The target is a cytochrome c from Truepera sp., with this sequence: MQLLAEEGAVILAAPPPPPPPPAEPGEVAVALPDGSAIYAAQCAACHQPAGQGIPGVFPPLAGHAPELYNVPGGREFLIKTILYGLVGPITIDGVTYNLPMPAFPQLSDAEIAAVLNYTLTAWGNEALLEADFVPLKPQEVTVLRGLELTPTDVHTLRQGLGLE

The starting design is a 91-residue minibinder: SIEAIVAGFSPREREIFEEYKRLIDEEFDRFLAEKEEEGLSKEEIDIKLFVEYLQERYGERFLTAGDMPLPGNVFTAFMMFILEYIERYRQ

Here is the predicted structure of the unmutated complex.
């Protein structure tokens, strides 16, 4: 086995991983960045200020992000979409979207957790979450950033969630 | 703002963004001419119609570099550029 071999084994195993291992102890006091500010700066141009999207162009997040979160593998899918992007057609409430979703690798793990927590709880979304919702933590993003997924891999994961 | 995002671009990101701006400048005029012949008013011109026009011309690889979407900051700046272009046109 070569030192450089077999990063592909993690990618080829592609089922959503179990919840990440426990976070580093003692980090309770660290505040996340302002997720609403990150959303306004990085996301709102496409997904719109109230998360409503543009039908047939940019998918909605209001009403829909909790549906993703509530299914097995959905929490990880949301993180992977921001880290790696998404390429391929998806259908939401009978509307097809096929414009690429870009990757945002320049956002820190804390920023990604913050913007996703904002998205999941804004615009009435909080009421749609199952009662056992636990806000995303930066350590969950850290674990998933180590995967080398393509945007097409993320589309395959999306289709495996059973939402269409 | 577009300016704030572009200020943070690498040289490669700026190059990509400028090439896409030129594409939009050329294609928007053709798009408008086509829609005027079809009888559409200024108020009927929106980003959905223009994105559909571009996808028809350039196919599924529109806004990708090879198999990968454009970098997220470039993509965002480009979408903001299109939205501003349409807003200026519509008043």

The site on the target is mostly loops. It offers nonpolar side chains at Ile54, Val57 and Phe58 and along the stretch from Leu99 to Phe104, with a helical patch that includes Ala41, Gln42, Ala45 and Cys46. The starting binder meets it with helix 3, helix 4 and the loop between them. Every structure and outcome here is computed, and none comes from a binding experiment.

Each mutant alters the binder and is compared with the parent sequence, the best design up to that point.

Q: What happens on changing isoleucine 47 to tyrosine, lysine 48 to leucine, aspartate 67 to asparagine and leucine 83 to tyrosine? In helix 3, Ile47 rests on target Phe58, and Lys48 on target Gly56 and Val57. Loop residue Asp67 grazes target Pro151, and Leu83 in helix 4 grazes target Ala45.

A: The mutant is a far poorer predicted binder, with no reliable placement on the target. The new rings may crowd the interface, but no mutation can be singled out.

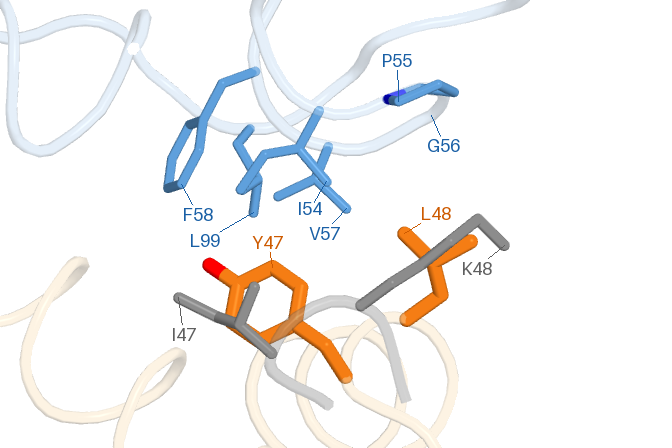
Isoleucine 47 to tyrosine and lysine 48 to leucine near target Val57 and Phe58, with old side chains gray, new ones orange and target residues blue. Here and below, any dashes link polar atoms that lie close in one sampled model; some don't hold up in repeat predictions, and the text doesn't count them.

Q: How about glutamate 19 to serine, valine 51 to arginine, proline 71 to alanine and methionine 79 to glutamine? Glu19 in helix 2 has no lasting contact, and loop residue Pro71 skims target Pro102 and Ala103. Val51 in helix 3 meets target Leu99, while Met79 in helix 4 covers target Cys46 and Phe58.

A: This set is computed to be strongly unfavorable, and no dependable complex emerges. Putting charged or polar groups against nonpolar target side chains is a plausible cause.

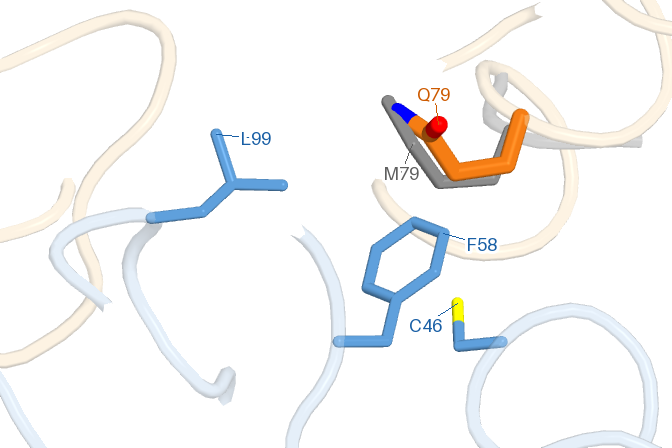
Methionine 79 to glutamine, overlaid on the parent's pose near target Cys46, Phe58 and Leu99.

Q: Loop residue Glu60 has no steady partner on the target. What does glutamate 60 to asparagine do?

A: It gives a better predicted binder and is carried forward. Asn60 hydrogen-bonds to the backbone of target Asn98 and lies against target Pro100, although binder Ile47 leaves target Phe58. The shorter, neutral amide can donate a hydrogen bond, which may suit this backbone better than a carboxylate does.

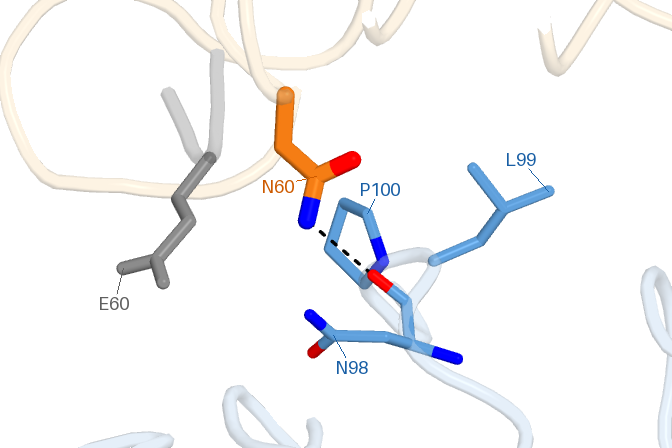
Glutamate 60 to asparagine beside target Asn98, Leu99 and Pro100.

Q: Leu63, in the same loop, touches target Leu99 and Pro100. How does leucine 63 to isoleucine fare?

A: Predicted binding is about the same, and the parent sequence stays. Ile63 keeps only target Pro100, while binder Phe62 picks up target Leu99. That contact and gains at target Phe58 and Met101 may offset the loss.

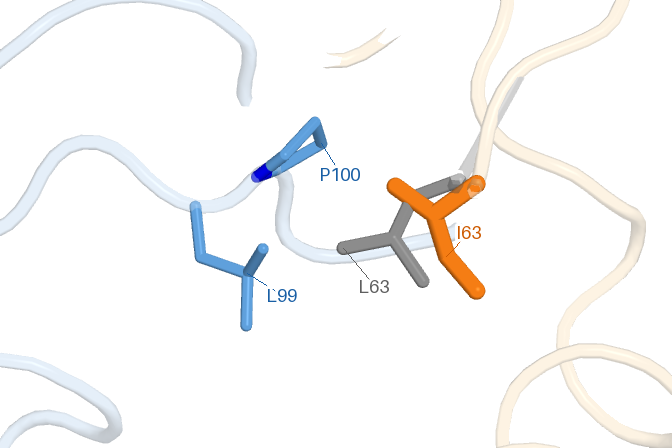
Leucine 63 to isoleucine beside target Leu99 and Pro100.

Q: What follows from glutamine 55 to arginine with leucine 63 to glutamine? Gln55 in helix 3 leans on target Leu99, and Leu63 on target Leu99 and Pro100.

A: A much poorer predicted binder results. Arg55 bonds to the backbone of target Asn98 and Gln63 retains target Pro100, but the binder shifts, and its Asn60 and Met68 lose their contacts. Arginine may be displacing Asn60 from the same stretch of backbone.

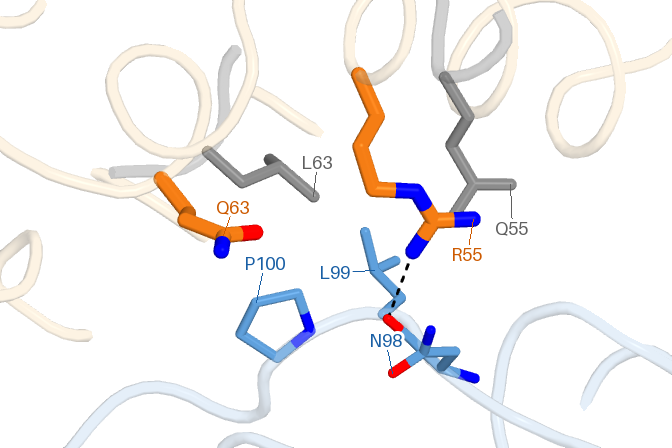
Glutamine 55 to arginine and leucine 63 to glutamine near target Asn98, Leu99 and Pro100.

Q: What if leucine 63 to alanine trims the side chain facing target Leu99 and Pro100?

A: The mutation is computed to be roughly neutral and is not kept. Ala63 hardly reaches either residue, and helix 3 rearranges its contacts around target Ile54, Pro55 and Val57. Leucine's bulk appears dispensable here.

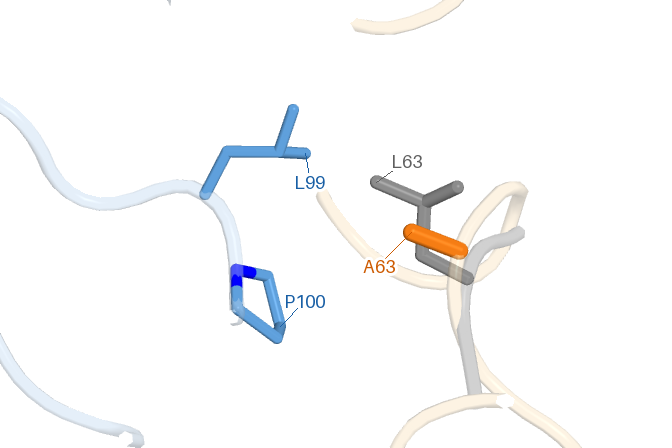
Leucine 63 to alanine beside target Leu99 and Pro100.

Q: How do proline 69 to asparagine and glycine 72 to threonine fare together? Loop residue Pro69 nestles among target Val87, Pro100, Pro102 and Pro151. Gly72 in helix 4 shares a backbone-to-backbone hydrogen bond with target Ala103.

A: They are computed to be highly unfavorable. Thr72 bonds to the backbone of target Ala103 and touches target Pro102 and Phe104, but Asn69 finds no stable contact. The binder moves and loses its Asn60 hydrogen bond. Removing proline from its nonpolar nook probably outweighs anything threonine adds.

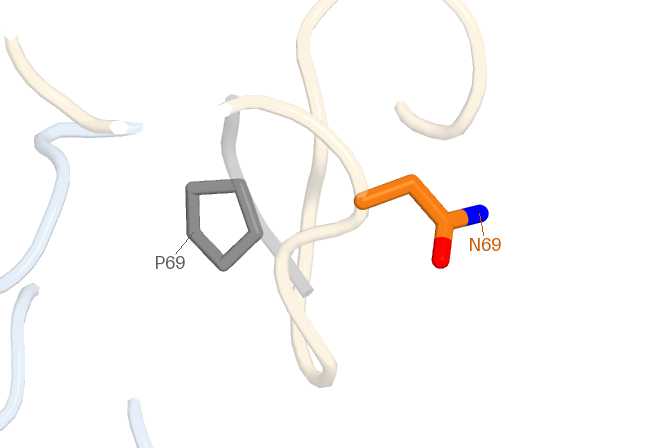
Proline 69 to asparagine, with the parent binder overlaid on the mutant's pose.

Q: Pro71 only brushes target Pro102 and Ala103. What is the effect of proline 71 to arginine?

A: The mutant is a poorer predicted binder. Arg71 makes only glancing contacts, now including target Pro105, yet the binder repositions and its Asn60 bond to target Asn98 disappears. Proline may matter by stiffening the loop ahead of helix 4.

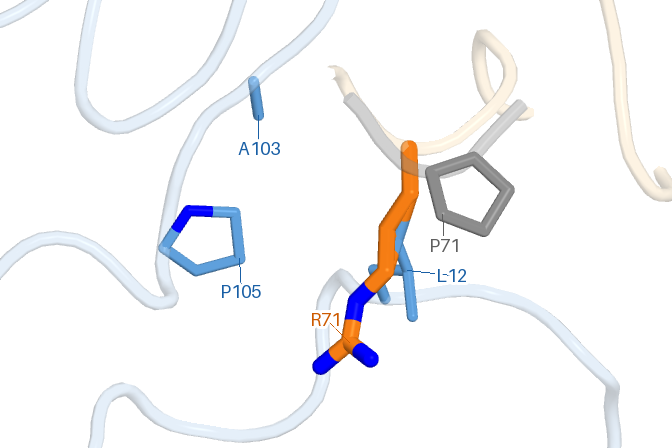
Proline 71 to arginine near target Leu12, Ala103 and Pro105, with the parent overlaid on the mutant's pose.

Q: What about lysine 48 to threonine with phenylalanine 75 to tryptophan? Lys48 lies along target Val57, and Phe75 in helix 4 sits against target Pro100 and Pro102.

A: This is a far poorer predicted binder, without a trustworthy bound arrangement. Aromatic rings pair well with prolines, but tryptophan may be too large here. Threonine, which is less suited to helices, could also contribute.

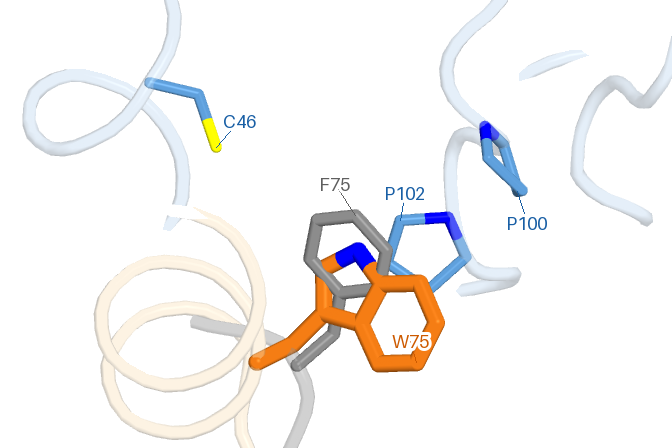
Phenylalanine 75 to tryptophan among target Cys46, Pro100 and Pro102.

Q: What comes of isoleucine 47 to serine, lysine 48 to asparagine, phenylalanine 75 to aspartate and leucine 83 to methionine? On the target, the first touches Ile54, the second Val57, the third Pro100 and Pro102, and the fourth just reaches Ala45.

A: The combination is computed to be very unfavorable, and the binder cannot be placed with confidence. It probably gives up too much nonpolar surface while pressing a charge against the target's prolines.

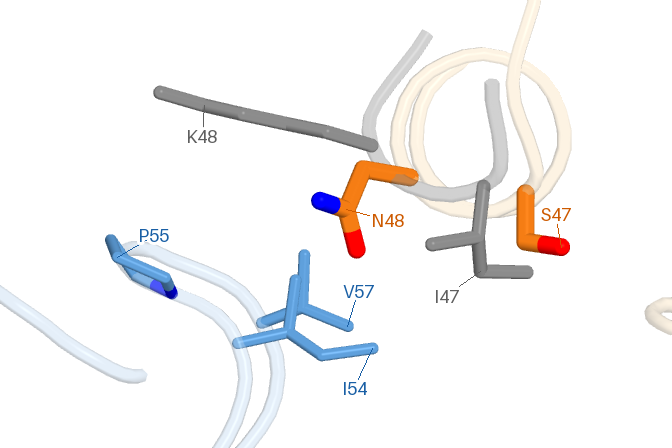
Lysine 48 to asparagine and isoleucine 47 to serine, overlaid on the parent's pose near target Ile54, Pro55 and Val57.

Q: How does the binder respond to isoleucine 5 to methionine, phenylalanine 62 to leucine, proline 71 to arginine and phenylalanine 75 to glutamate? Ile5 in helix 1 grazes target Ala41, loop residue Phe62 grazes target Leu99, and Pro71 skims target Pro102 and Ala103. Phe75 presses on target Pro100 and Pro102.

A: It becomes a much poorer predicted binder, with no credible docked position. Arg71 is already unfavorable alone, and a carboxylate replacing the Phe75 ring likely adds to the damage.

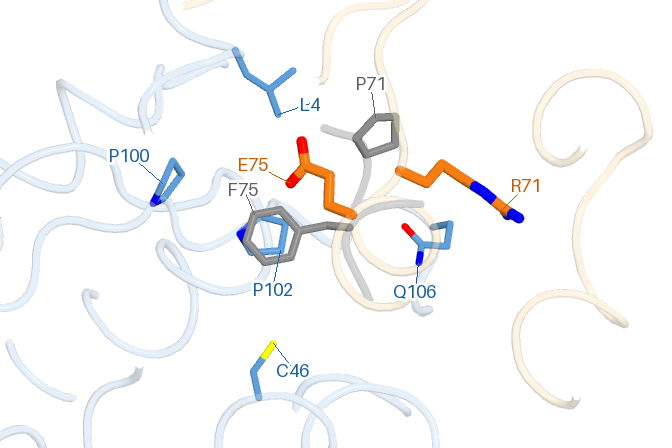
Phenylalanine 75 to glutamate and proline 71 to arginine near target Cys46, Pro100, Pro102 and Gln106.

Q: What do asparagine 60 to glutamate and leucine 70 to alanine do? Asn60 bonds to target Asn98 and touches target Pro100, while loop residue Leu70 lightly contacts target Pro102.

A: The pair is computed to be strongly unfavorable. Glu60 holds no steady contact, Ala70 skims target Pro102 and Ala103, and the shifted binder loses contacts at target Ile54, Leu99 and Pro151. Undoing the earlier gain at position 60 likely explains part of this, and Ala70 may add to it.

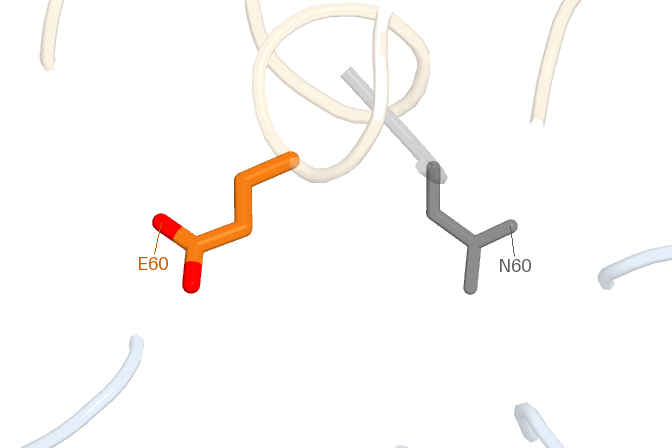
Asparagine 60 to glutamate, with the parent binder overlaid on the mutant's pose.

Q: Ile5 just reaches target Ala41, and Asn73 in helix 4 brushes target Phe104 and Gln106. How about isoleucine 5 to arginine with asparagine 73 to glutamate?

A: The result is a better predicted binder, and both mutations join the parent sequence. Arg5 hydrogen-bonds to the backbone of target Ala41, and Glu73 to target Gln42. Longer polar side chains seem able to reach partners on this target helix that the old ones miss.

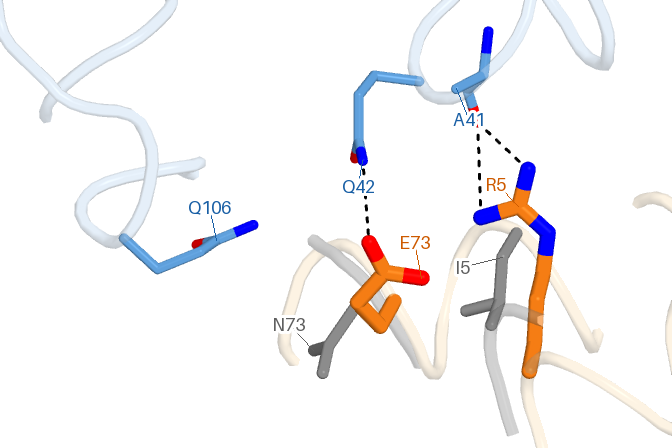
Asparagine 73 to glutamate and isoleucine 5 to arginine near target Ala41, Gln42 and Gln106.

Q: What happens with arginine 5 to alanine, lysine 48 to arginine, leucine 63 to tyrosine and leucine 70 to phenylalanine? Arg5 bonds to target Ala41, Lys48 touches target Gly56 and Val57, Leu63 meets target Leu99 and Pro100, and Leu70 grazes target Pro102.

A: Together they are computed to be unfavorable. Arg48 and Tyr63 keep the old partners and Phe70 reaches target Leu12, but the binder shifts, losing its hydrogen bonds from positions 5, 60 and 73. The added packing apparently does not repay those losses.

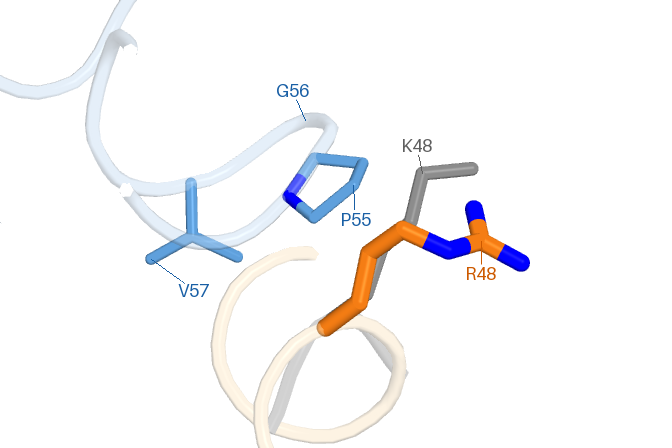
Lysine 48 to arginine near target Pro55, Gly56 and Val57, with the parent overlaid on the mutant's pose.

Q: And leucine 63 to phenylalanine with leucine 70 to phenylalanine? The first leucine rests on target Leu99 and Pro100, and the second skims target Pro102.

A: This mutant is a poorer predicted binder. The rings keep much the same contacts and some packing is gained elsewhere, but the binder moves and its Asn60 hydrogen bond breaks. Extra bulk in the loop may disturb how it seats.

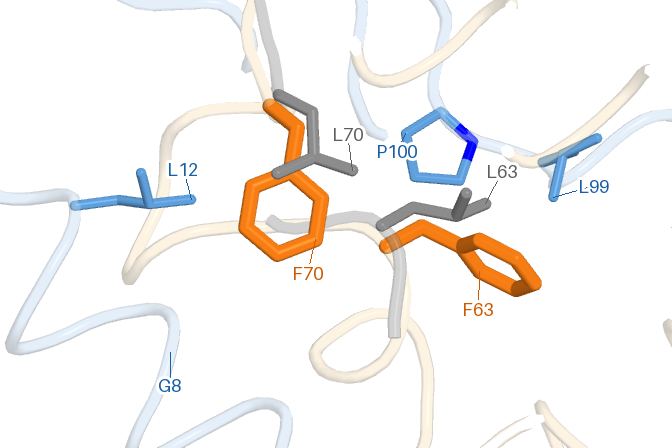
Leucines 63 and 70 to phenylalanine near target Leu12, Leu99 and Pro100, with the parent overlaid on the mutant's pose.

Q: Met79 lies against target Cys46 and Phe58. How does methionine 79 to tyrosine fare?

A: It is computed to be highly unfavorable. Tyr79 keeps target Phe58 and bonds to the backbone of target Pro100, but leaves target Cys46. In the shifted complex, binder Gln55 and Asn60 both lose hydrogen bonds to target Asn98. The long, rigid side chain probably gains its own bond at the expense of the overall fit.

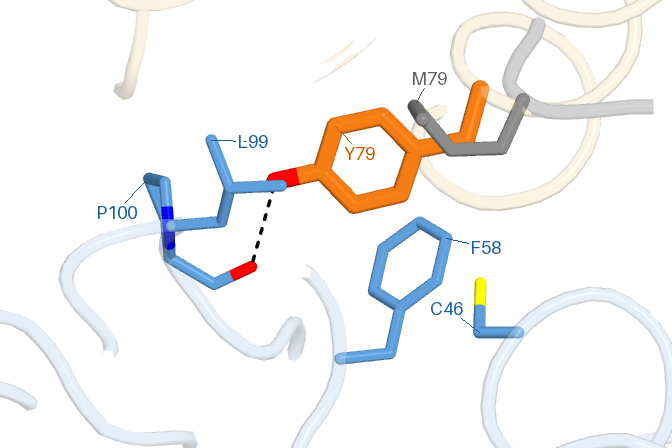
Methionine 79 to tyrosine among target Cys46, Phe58, Leu99 and Pro100.

Q: Arg5 bonds to the backbone of target Ala41. What does arginine 5 to isoleucine do alone?

A: It makes a poorer predicted binder. Ile5 only grazes target Ala41. Since binder Glu73 stays, this isolates a contribution from arginine, most likely through its hydrogen bond.

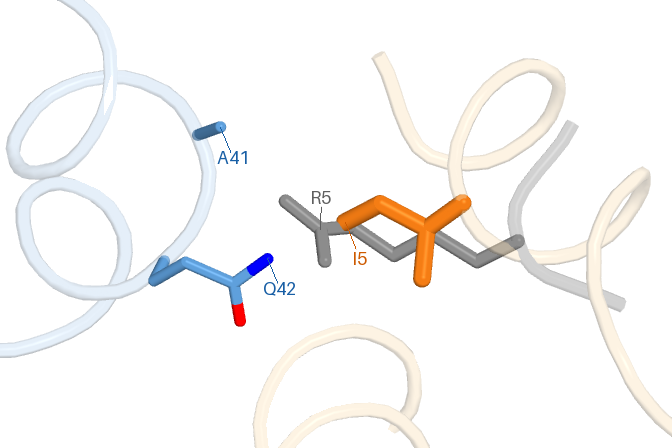
Arginine 5 to isoleucine beside target Ala41 and Gln42.

Q: What results from phenylalanine 9 to methionine, alanine 65 to valine, methionine 79 to isoleucine and leucine 83 to phenylalanine? Loop residues Phe9 and Ala65 have no lasting target contacts. Met79 covers target Cys46 and Phe58, while Leu83 only brushes target Ala45, Gln48 and Ile54.

A: The set is computed to be favorable, and all four mutations are kept. Ile79 retains both partners, and Phe83 settles against target Ile54 and Phe58. Binder Gln55 gains contact with target Leu99, and binder Phe75 with target Cys46, while Met9 and Val65 remain without steady partners. Fuller nonpolar packing along helix 4 is a likely reason, though no mutation is tested separately.

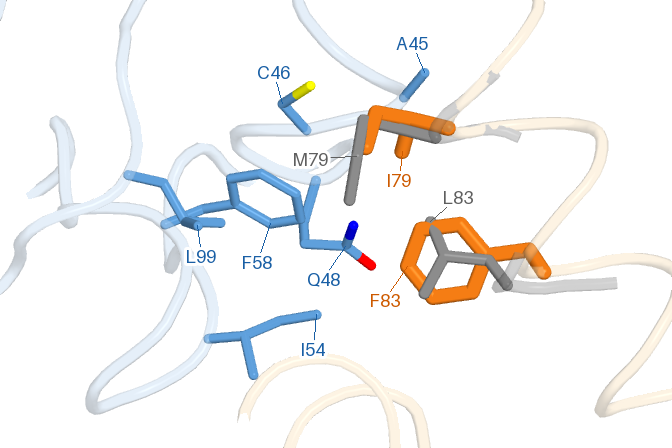
Methionine 79 to isoleucine and leucine 83 to phenylalanine near target Ala45, Cys46, Ile54 and Phe58.

The best design overall carries Arg5, Met9, Asn60, Val65, Glu73, Ile79 and Phe83. It is a far better predicted binder than the starting design, and its interface is modelled with confidence.

Its sequence is: SIEARVAGMSPREREIFEEYKRLIDEEFDRFLAEKEEEGLSKEEIDIKLFVEYLQERYGNRFLTVGDMPLPGEVFTAFIMFIFEYIERYRQ

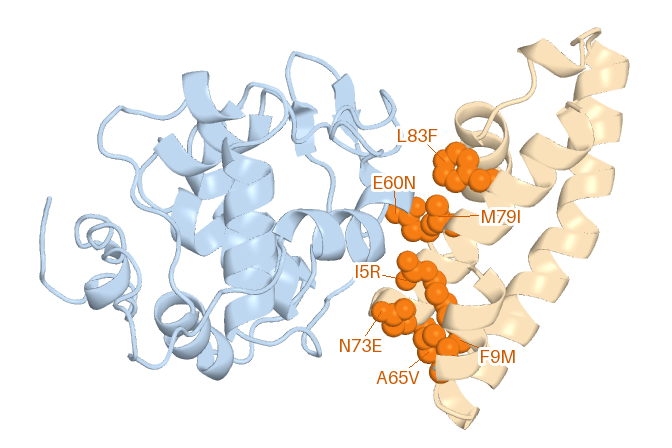
The whole final complex, with the target pale blue, the binder pale orange and side chains that differ from the start as orange spheres.

Against this target, the predictions favor a nonpolar center flanked by hydrogen bonds. On binder helix 4, they favor phenylalanine at 75 against target Cys46, Pro100 and Pro102, and a medium-sized nonpolar side chain at 79 against target Cys46 and Phe58. In the best design, binder Met80 covers target Ala45, and binder Phe83 extends the patch to target Ile54. Binder Pro69 fills the nook by target Val87 and Pro151, while helix 3 lays Ile47, Lys48 and Val51 on target Ile54, Val57 and Leu99, respectively.

Around that center, the predictions favor binder side chains that reach the target's backbone: asparagine at 60 for target Asn98, and arginine at 5 for target Ala41. Glutamate at 73 adds a bond to target Gln42, though its separate worth is untested. Position 63 tolerates isoleucine or alanine.

The predictions disfavor tyrosine at 79 and arginine at 71. On evidence from combined mutations only, they also argue against replacing binder Phe75 or Pro69, putting polar groups on the nonpolar face, and placing aromatic rings at both 63 and 70. A new contact is not enough by itself, since every mutant that shifts the binder and loses the bond from position 60 to target Asn98 is a poorer predicted binder.